Biochemist: What is the starting design, and how does it sit?

The target is an Htaa domain-containing protein from an Actinomycetes bacterium: MPNAPESSAHLTGLLWGLSGGFLTYLHRMNAHIQLSSGAGQTSTSDFYFPDQDQDQFDYHLLTGTLTFTGGVRVVAHHGLLNVAFVAPWLVISDRSVRLSVADERGESLPRIELADVSLPTPTCDGTTLMWSGAQTYLLESGLSLFGDAYPASTSLAPITLRIPWRE

The binder is an 86-residue miniprotein: GFPNIKAESSIPANDEDAFVIIKLDGVTKEQAKAVAKQIVKDFADGAKVKAKKDKDDDGDEYYIFYVPNFRVKVYKKNGYYRLKVQ

Folding the sequences together gives this model.
Amino acid sequence: MPNAPESSAHLTGLLWGLSGGFLTYLHRMNAHIQLSSGAGQTSTSDFYFPDQDQDQFDYHLLTGTLTFTGGVRVVAHHGLLNVAFVAPWLVISDRSVRLSVADERGESLPRIELADVSLPTPTCDGTTLMWSGAQTYLLESGLSLFGDAYPASTSLAPITLRIPWRE
Amino acid sequence: GFPNIKAESSIPANDEDAFVIIKLDGVTKEQAKAVAKQIVKDFADGAKVKAKKDKDDDGDEYYIFYVPNFRVKVYKKNGYYRLKVQ
Repeated sequence: MPNAPESSAHLTGLLWGLSGGFLTYLHRMNAHIQLSSGAGQTSTSDFYFPDQDQDQFDYHLLTGTLTFTGGVRVVAHHGLLNVAFVAPWLVISDRSVRLSVADERGESLPRIELADVSLPTPTCDGTTLMWSGAQTYLLESGLSLFGDAYPASTSLAPITLRIPWRE
Repeated sequence: GFPNIKAESSIPANDEDAFVIIKLDGVTKEQAKAVAKQIVKDFADGAKVKAKKDKDDDGDEYYIFYVPNFRVKVYKKNGYYRLKVQ
């Protein structure tokens, strides 16, 4: 059986800060959260997606692609509510920072560009590079993932990225 | 539970919103209303489900099925009936 959980303070991956209010709603509705491929929830109820080897990221320029794995699925109402966020990736260029997720309905898992991201200045403690609380803004291509309930540029829950530092 | 209704669903964009949106594919207005009423009835724990019909600011009809502290709004947007469950 599982041992005591490790502290999330050293966890590398992507954290998505959708937590308290939505989780309370899900409990009230008797919804189920299904976690796959290493995804999890932290002690503060953020959703967590593990990092992969970041072999498409330039640690000198801080540009390229950061990839994360894992899936978070919410199911309720006899399957009428059934939505998943899978394998978020961050593409960082001189001109933009774009967050995408895999579209699990497509056979090749095509990317859905979900949001623009405003990355803060990263910090590094010698072993971990971190961008904390990055603001995210919904793109038109991502509107349907939120039920078309929000216009483009709506602020989404912030993300935190922690990856191993490589010299 | 429900018949073979194809649905595409969502979660809210931020932590302050306590709702979900379910987009129903290939259903009539009456089918969408029936699904909404059943969702409320499943929550209702014996309370009588009430219904309201109204129009939004654009003149488009919507329906709300509800009990105390739980409601499902039925509306049409971008060609699909949708349920807002809150």

Structural biologist: Every structure and effect here comes from computational prediction, without experimental confirmation. The binder's first two strands and their connecting loop lie against target Phe22, Tyr25, Leu80, Leu81, Phe146 and Tyr150. Its helix meets target Arg28, Met29 and His77. Each trial alters the parent sequence, the best binder so far.

Biochemist: What about lysine in place of Glu8 and alanine in place of Gln86?

Structural biologist: Glu8 has no steady partner, and Gln86 grazes target Tyr25 and Arg28. The ranking hardly moves, so the parent stays. Lys8 forms a salt bridge with target Glu104, but binder Arg82 loses a hydrogen bond, perhaps offsetting it.

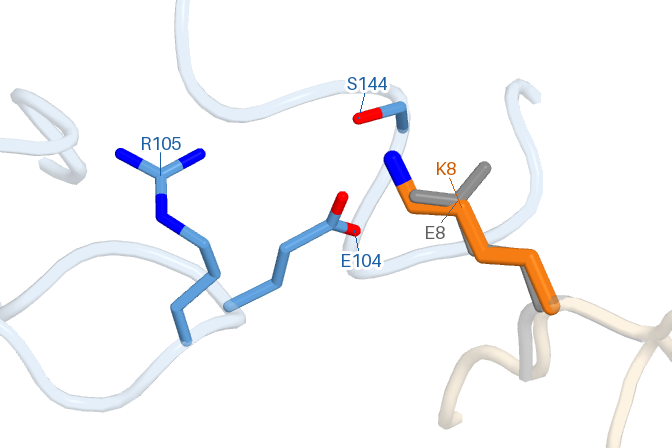
Lysine in place of Glu8 near target Glu104, with old side chains gray, new ones orange and target residues blue. Each close-up shows one of several predicted models, with close polar atoms joined by dashes; some don't hold up in repeat predictions, and the text doesn't count them.

Biochemist: Arginine in place of Ala7, with glycine in place of Asp15?

Structural biologist: Ala7 touches target Leu80, while Asp15 lies against target Ser19 and hydrogen-bonds to the Gly20 backbone. The pair brings a large predicted loss and is dropped. No reliable pose emerges, though a long charged side chain may suit the leucine surface poorly.

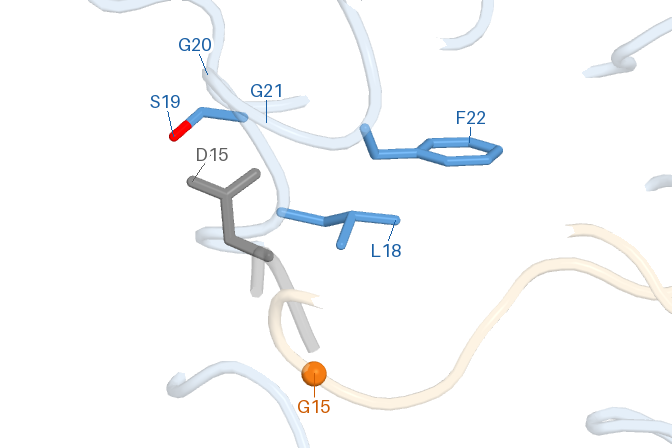
Glycine in place of Asp15, overlaid on the parent's pose near target Ser19 and Gly20.

Biochemist: Tryptophan in place of Phe19 and asparagine in place of Gln86?

Structural biologist: Phe19 rests on target Tyr150, and Gln86 is peripheral. The variant ranks level with the parent and is not kept. Trp19 also reaches target Ala149, apparently to little benefit.

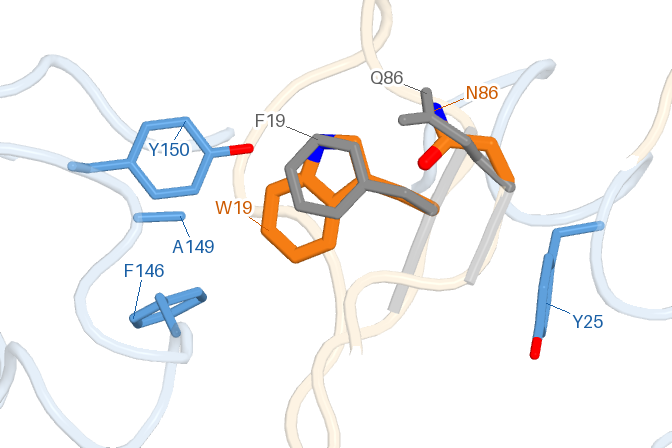
Tryptophan in place of Phe19 and asparagine in place of Gln86, with target Tyr25, Ala149 and Tyr150.

Biochemist: How about glutamate in place of Pro12 and leucine in place of Ile21?

Structural biologist: Pro12 contacts target Phe22, and Ile21 meets target Gly147. This design underperforms in silico and is set aside. Its placement is uncertain; losing proline might loosen the loop, but either substitution could be responsible.

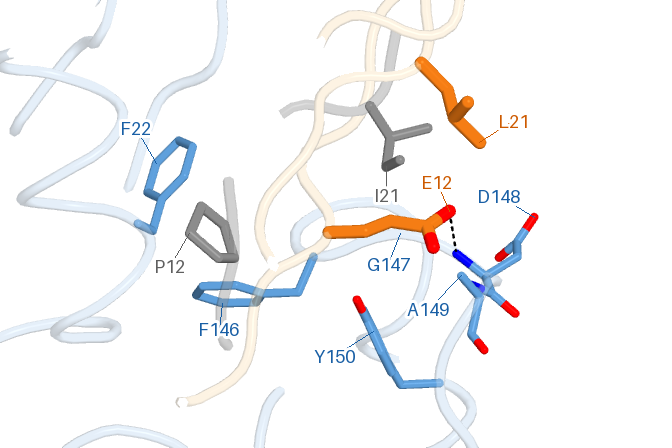
Glutamate in place of Pro12 and leucine in place of Ile21, with target Phe22 and Gly147.

Biochemist: And lysine in place of Ile11, with tyrosine in place of Pro12?

Structural biologist: Both original residues touch target Phe22, and Ile11 also reaches target Phe85. The variant is predicted to bind far worse, so the parent stands. The model cannot place it dependably. Putting a charge among aromatic rings is one plausible cost.

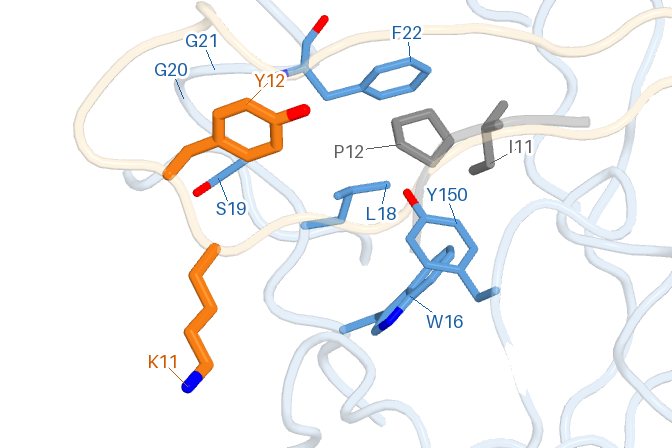
Lysine in place of Ile11 and tyrosine in place of Pro12, overlaid on the parent's pose near target Phe22 and Tyr150.

Biochemist: What of tyrosine in place of Phe43 and valine in place of Phe70?

Structural biologist: Helix residue Phe43 lies against target Arg28 and Met29, and strand residue Phe70 shares Met29. The result is a predicted gain and becomes the parent sequence. Tyr43 hydrogen-bonds to the Met29 backbone and reaches target His77, while Val70 still touches Met29. The added hydroxyl may anchor the ring, though neither substitution is tested alone.

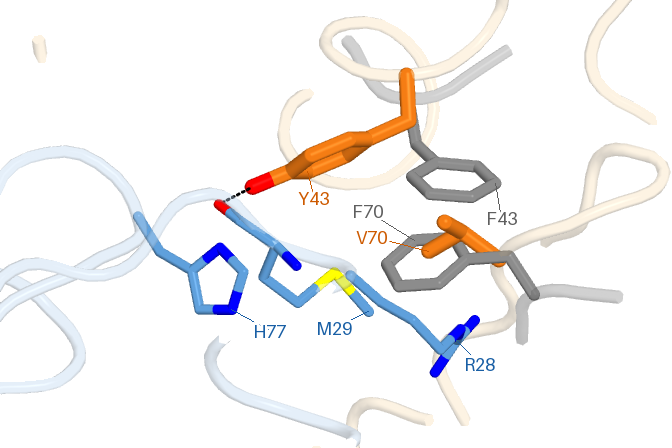
Tyrosine in place of Phe43 and valine in place of Phe70, with target Arg28, Met29 and His77.

Biochemist: Tyrosine in place of Ile11 and valine in place of Lys77?

Structural biologist: Ile11 sits among target Phe22, Phe85 and Phe146, and Lys77 hydrogen-bonds to the backbone of target Asp148. There is no clear change by the score, and the parent remains. Tyr11 keeps Phe22 and Phe146 and adds target Leu81 and Tyr150, while Val77 loses contact. The patch seems to accept a ring.

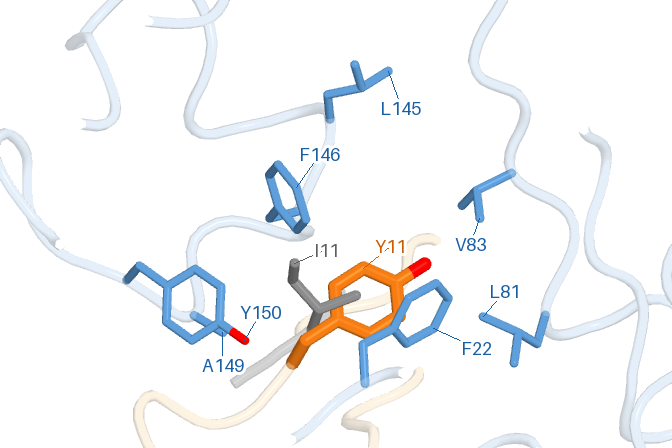
Tyrosine in place of Ile11 near target Phe22, Leu81 and Phe146, with the old binder overlaid on the new pose.

Biochemist: Tryptophan in place of Asp15, together with aspartate in place of Leu24?

Structural biologist: Asp15 contacts target Ser19, Gly20 and Gly21, whereas Leu24 only brushes target Leu80. This one ranks far lower and is discarded. With no trustworthy pose the cause is open, but aspartate generally suits strands poorly and could disturb the fold.

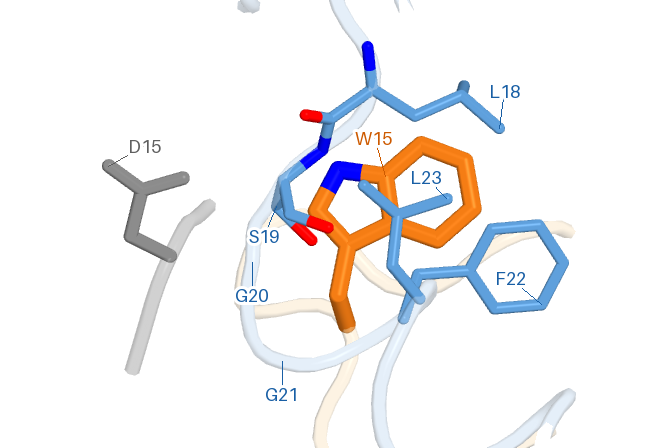
Tryptophan in place of Asp15, overlaid on the parent's pose near target Ser19, Gly20 and Gly21.

Biochemist: What about tyrosine in place of Asp15 and valine in place of Phe19?

Structural biologist: Asp15 makes those same contacts, and Phe19 now just skims target Tyr25 and Tyr150. The design ties with the parent, which stays. Tyr15 gives up the hydrogen bonds, while binder Lys23 gains a salt bridge to target Asp148. Asp15 thus looks replaceable, so its removal alone may not explain the earlier losses.

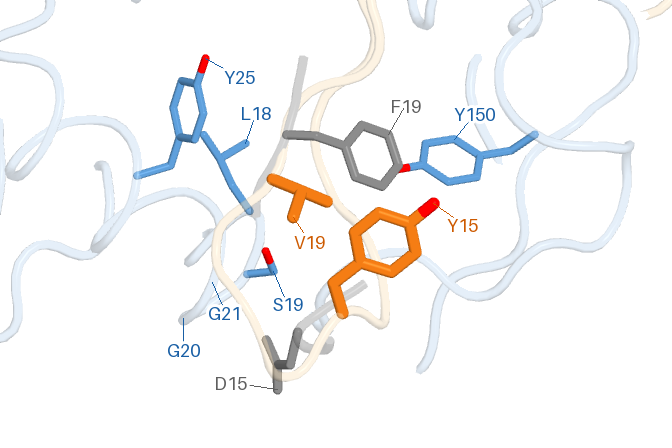
Tyrosine in place of Asp15 and valine in place of Phe19, with target Gly21, Tyr25 and Tyr150.

Biochemist: Histidine in place of Ile39 and tryptophan in place of Val85?

Structural biologist: Ile39 touches target His77, and Val85 touches target Tyr25. The pair is far inferior by the score and is dropped. Trp85 spans both target residues, His39 turns to target His78 and Leu80, and binder Phe2 loses those two partners. Crowding could be the cause.

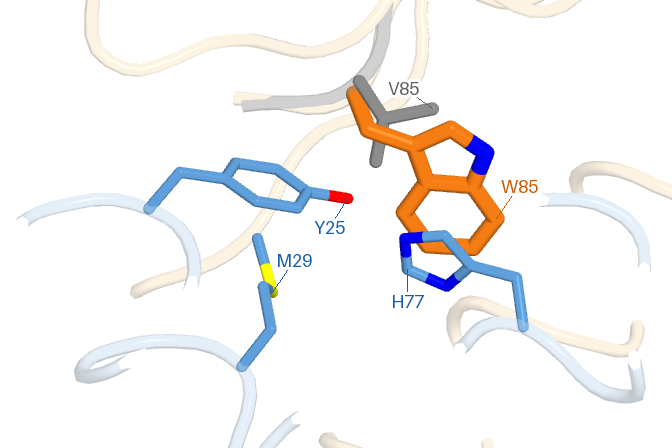
Tryptophan in place of Val85, with target Tyr25, Met29 and His77.

Biochemist: And aspartate in place of Asn78, with glutamate in place of Val85?

Structural biologist: Asn78 has no regular partner, and Val85 rests on target Tyr25. A large predicted loss leaves the parent unchanged. The binding mode is unresolved, but burying a carboxylate beside that ring would probably be costly.

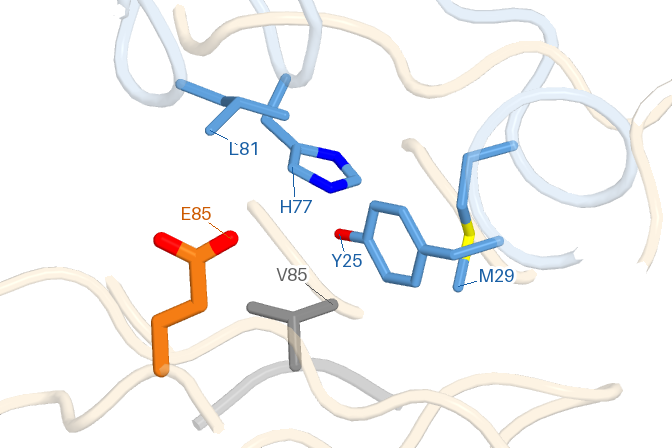
Glutamate in place of Val85, overlaid on the parent's pose near target Tyr25 and His77.

Biochemist: Glycine in place of Asn14 and asparagine in place of Arg82?

Structural biologist: Asn14's backbone hydrogen-bonds to target Ser19, while Arg82 bonds to target Gly147 and forms a salt bridge with Asp148. The variant outperforms the parent in silico and replaces it. Gly14 makes a backbone hydrogen bond with target Gly21, and binder Pro12 takes over Ser19. Asn82 loses contact, so the bridge seems dispensable. Glycine's flexibility may let the loop settle.

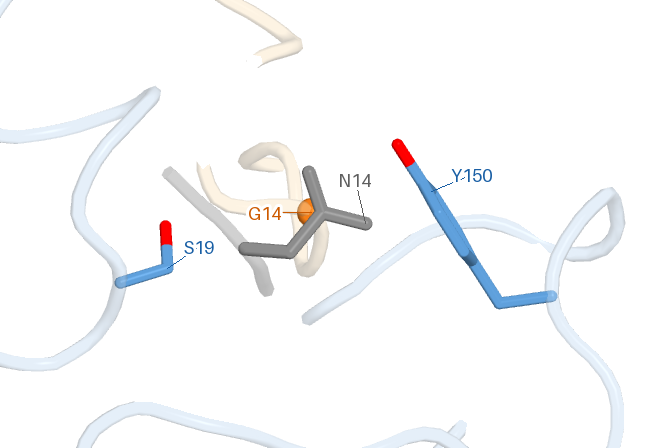
Glycine in place of Asn14, with target Ser19 and Tyr150.

Biochemist: How about glutamate in place of Ala34 and serine in place of Tyr43?

Structural biologist: Ala34 makes no lasting contact, while Tyr43 engages target Met29 and His77. The design ranks lower and is not kept. Glu34 finds no partner and Ser43 scarcely reaches Met29, suggesting that a hydroxyl needs the ring's reach and surface here.

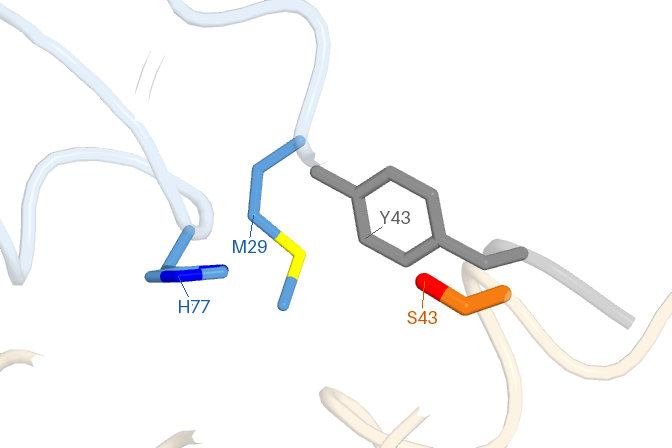
Serine in place of Tyr43, with target Met29 and His77.

Biochemist: Methionine in place of Ala13 and leucine in place of Gly14?

Structural biologist: Ala13 nestles against target Phe146 and Tyr150, and Gly14 bonds to target Gly21. This variant is predicted to bind worse, so the parent holds. Met13 adds target Thr154 and Leu156, but the Gly21 bond disappears, as does binder Ile11's backbone bond to target Leu145. Bulk may unseat the loop.

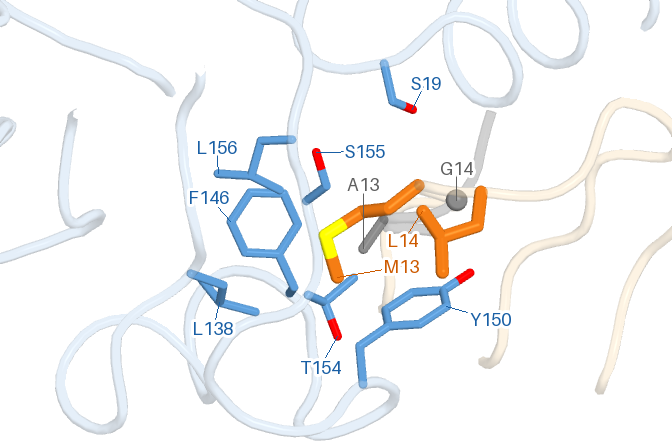
Methionine in place of Ala13 and leucine in place of Gly14, with target Phe146, Tyr150, Thr154 and Leu156.

Biochemist: Threonine in place of Ile11, with arginine in place of Ala18?

Structural biologist: Ile11 contacts target Phe22, Val83, Phe85 and Phe146, and Ala18 touches target Thr24. The combination is inferior by the score and is left behind. Arg18 keeps Thr24. Thr11 hydrogen-bonds to target Leu145 but loses Val83 and Phe85, probably underfilling the hydrophobic patch.

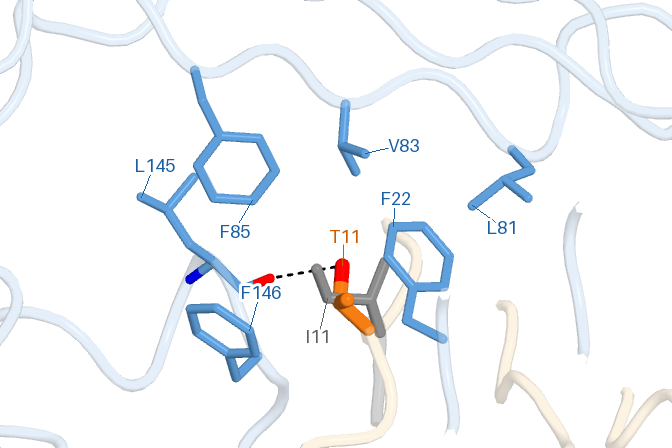
Threonine in place of Ile11, with target Phe22, Val83, Phe85 and Phe146.

Biochemist: What of phenylalanine in place of Ala7 and isoleucine in place of Ser9?

Structural biologist: These small strand residues touch target Leu80 and Leu81, respectively. The outcome is a predicted loss, and the parent stays. The pose shifts: Phe7 reaches target Leu81, Asn82 and Val83, and Ile9 meets target Phe22, which binder Ile11 loses. The larger side chains seem to displace existing contacts.

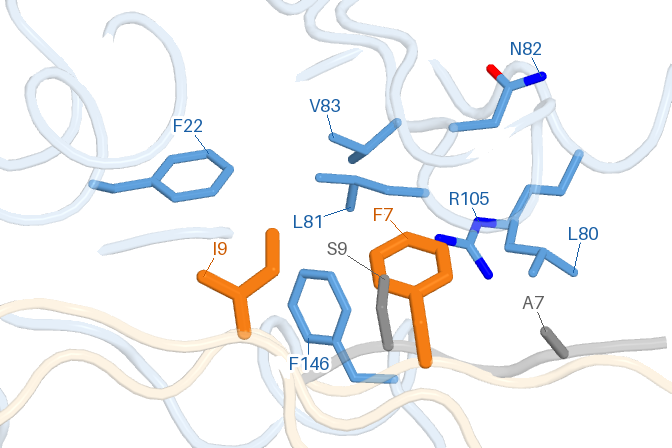
Phenylalanine in place of Ala7 and isoleucine in place of Ser9 near target Phe22 and Leu81, with the old binder overlaid on the new pose.

Biochemist: Leucine in place of Asp42 and arginine in place of Tyr43?

Structural biologist: Asp42 hydrogen-bonds to target His78, and Tyr43 to the backbone of target Met29. The variant underperforms badly in silico and is dropped. No dependable pose results, possibly because both helix anchors change at once.

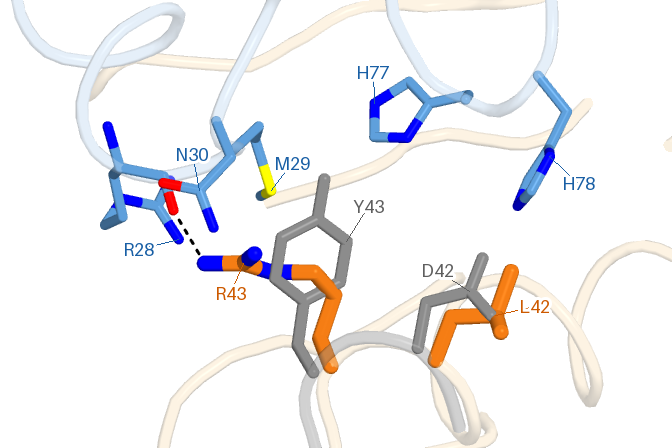
Leucine in place of Asp42 and arginine in place of Tyr43, with target Met29, His77 and His78.

Biochemist: Tyrosine in place of Phe19 and isoleucine in place of Val85?

Structural biologist: Phe19 lightly touches target Tyr25 and Tyr150, and Val85 rests on Tyr25. This design ranks higher and is carried forward. Tyr19 settles against Tyr150, and Ile85 extends to target His77. Trp85 reaches that histidine too, so the contact alone explains little; a modest increase in size may fit better.

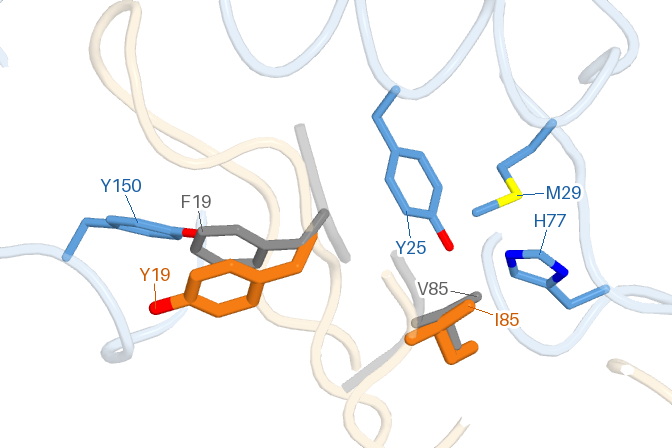
Tyrosine in place of Phe19 and isoleucine in place of Val85, with target Tyr25, His77 and Tyr150.

Biochemist: Which design is best overall?

Structural biologist: That last one, which carries Gly14, Tyr19, Tyr43, Val70, Asn82 and Ile85. It ranks far higher than the start, with a confidently predicted interface.

Its sequence is: GFPNIKAESSIPAGDEDAYVIIKLDGVTKEQAKAVAKQIVKDYADGAKVKAKKDKDDDGDEYYIFYVPNVRVKVYKKNGYYNLKIQ

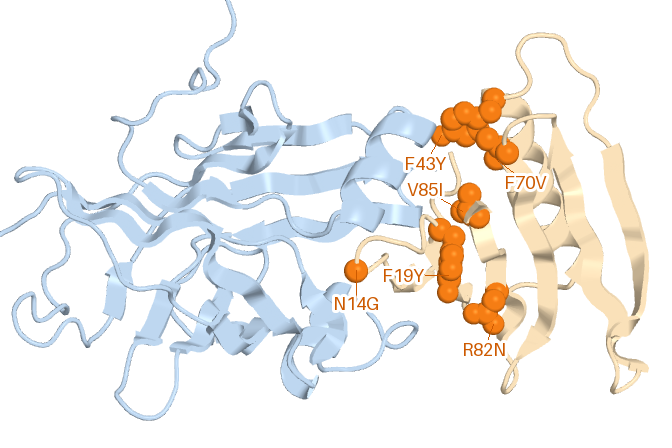
The final complex, with the target pale blue, the binder pale orange and side chains that differ from the start as orange spheres.

Biochemist: So what does this target want from a binder?

Structural biologist: The predictions favor a large, uncharged side chain at binder position 11 against target Phe22 and Phe146, followed by a compact loop of Pro12, Ala13 and Gly14. Binder Val20 and Ile22 cover target Leu81, and Tyr19 lies against target Tyr150. On the helix, they favor Tyr43 for target Met29 and His77, with Asp42 bonding to target His78. Position 85 suits a medium, branched hydrophobic residue against target Tyr25.

They disfavor charge at binder positions 11 and 85, extra bulk at 7, 9, 13 and 14, tryptophan at 85 and a shortened side chain at 43. Added salt bridges show no clear benefit. Because every trial pairs two substitutions, each single-position preference remains an inference.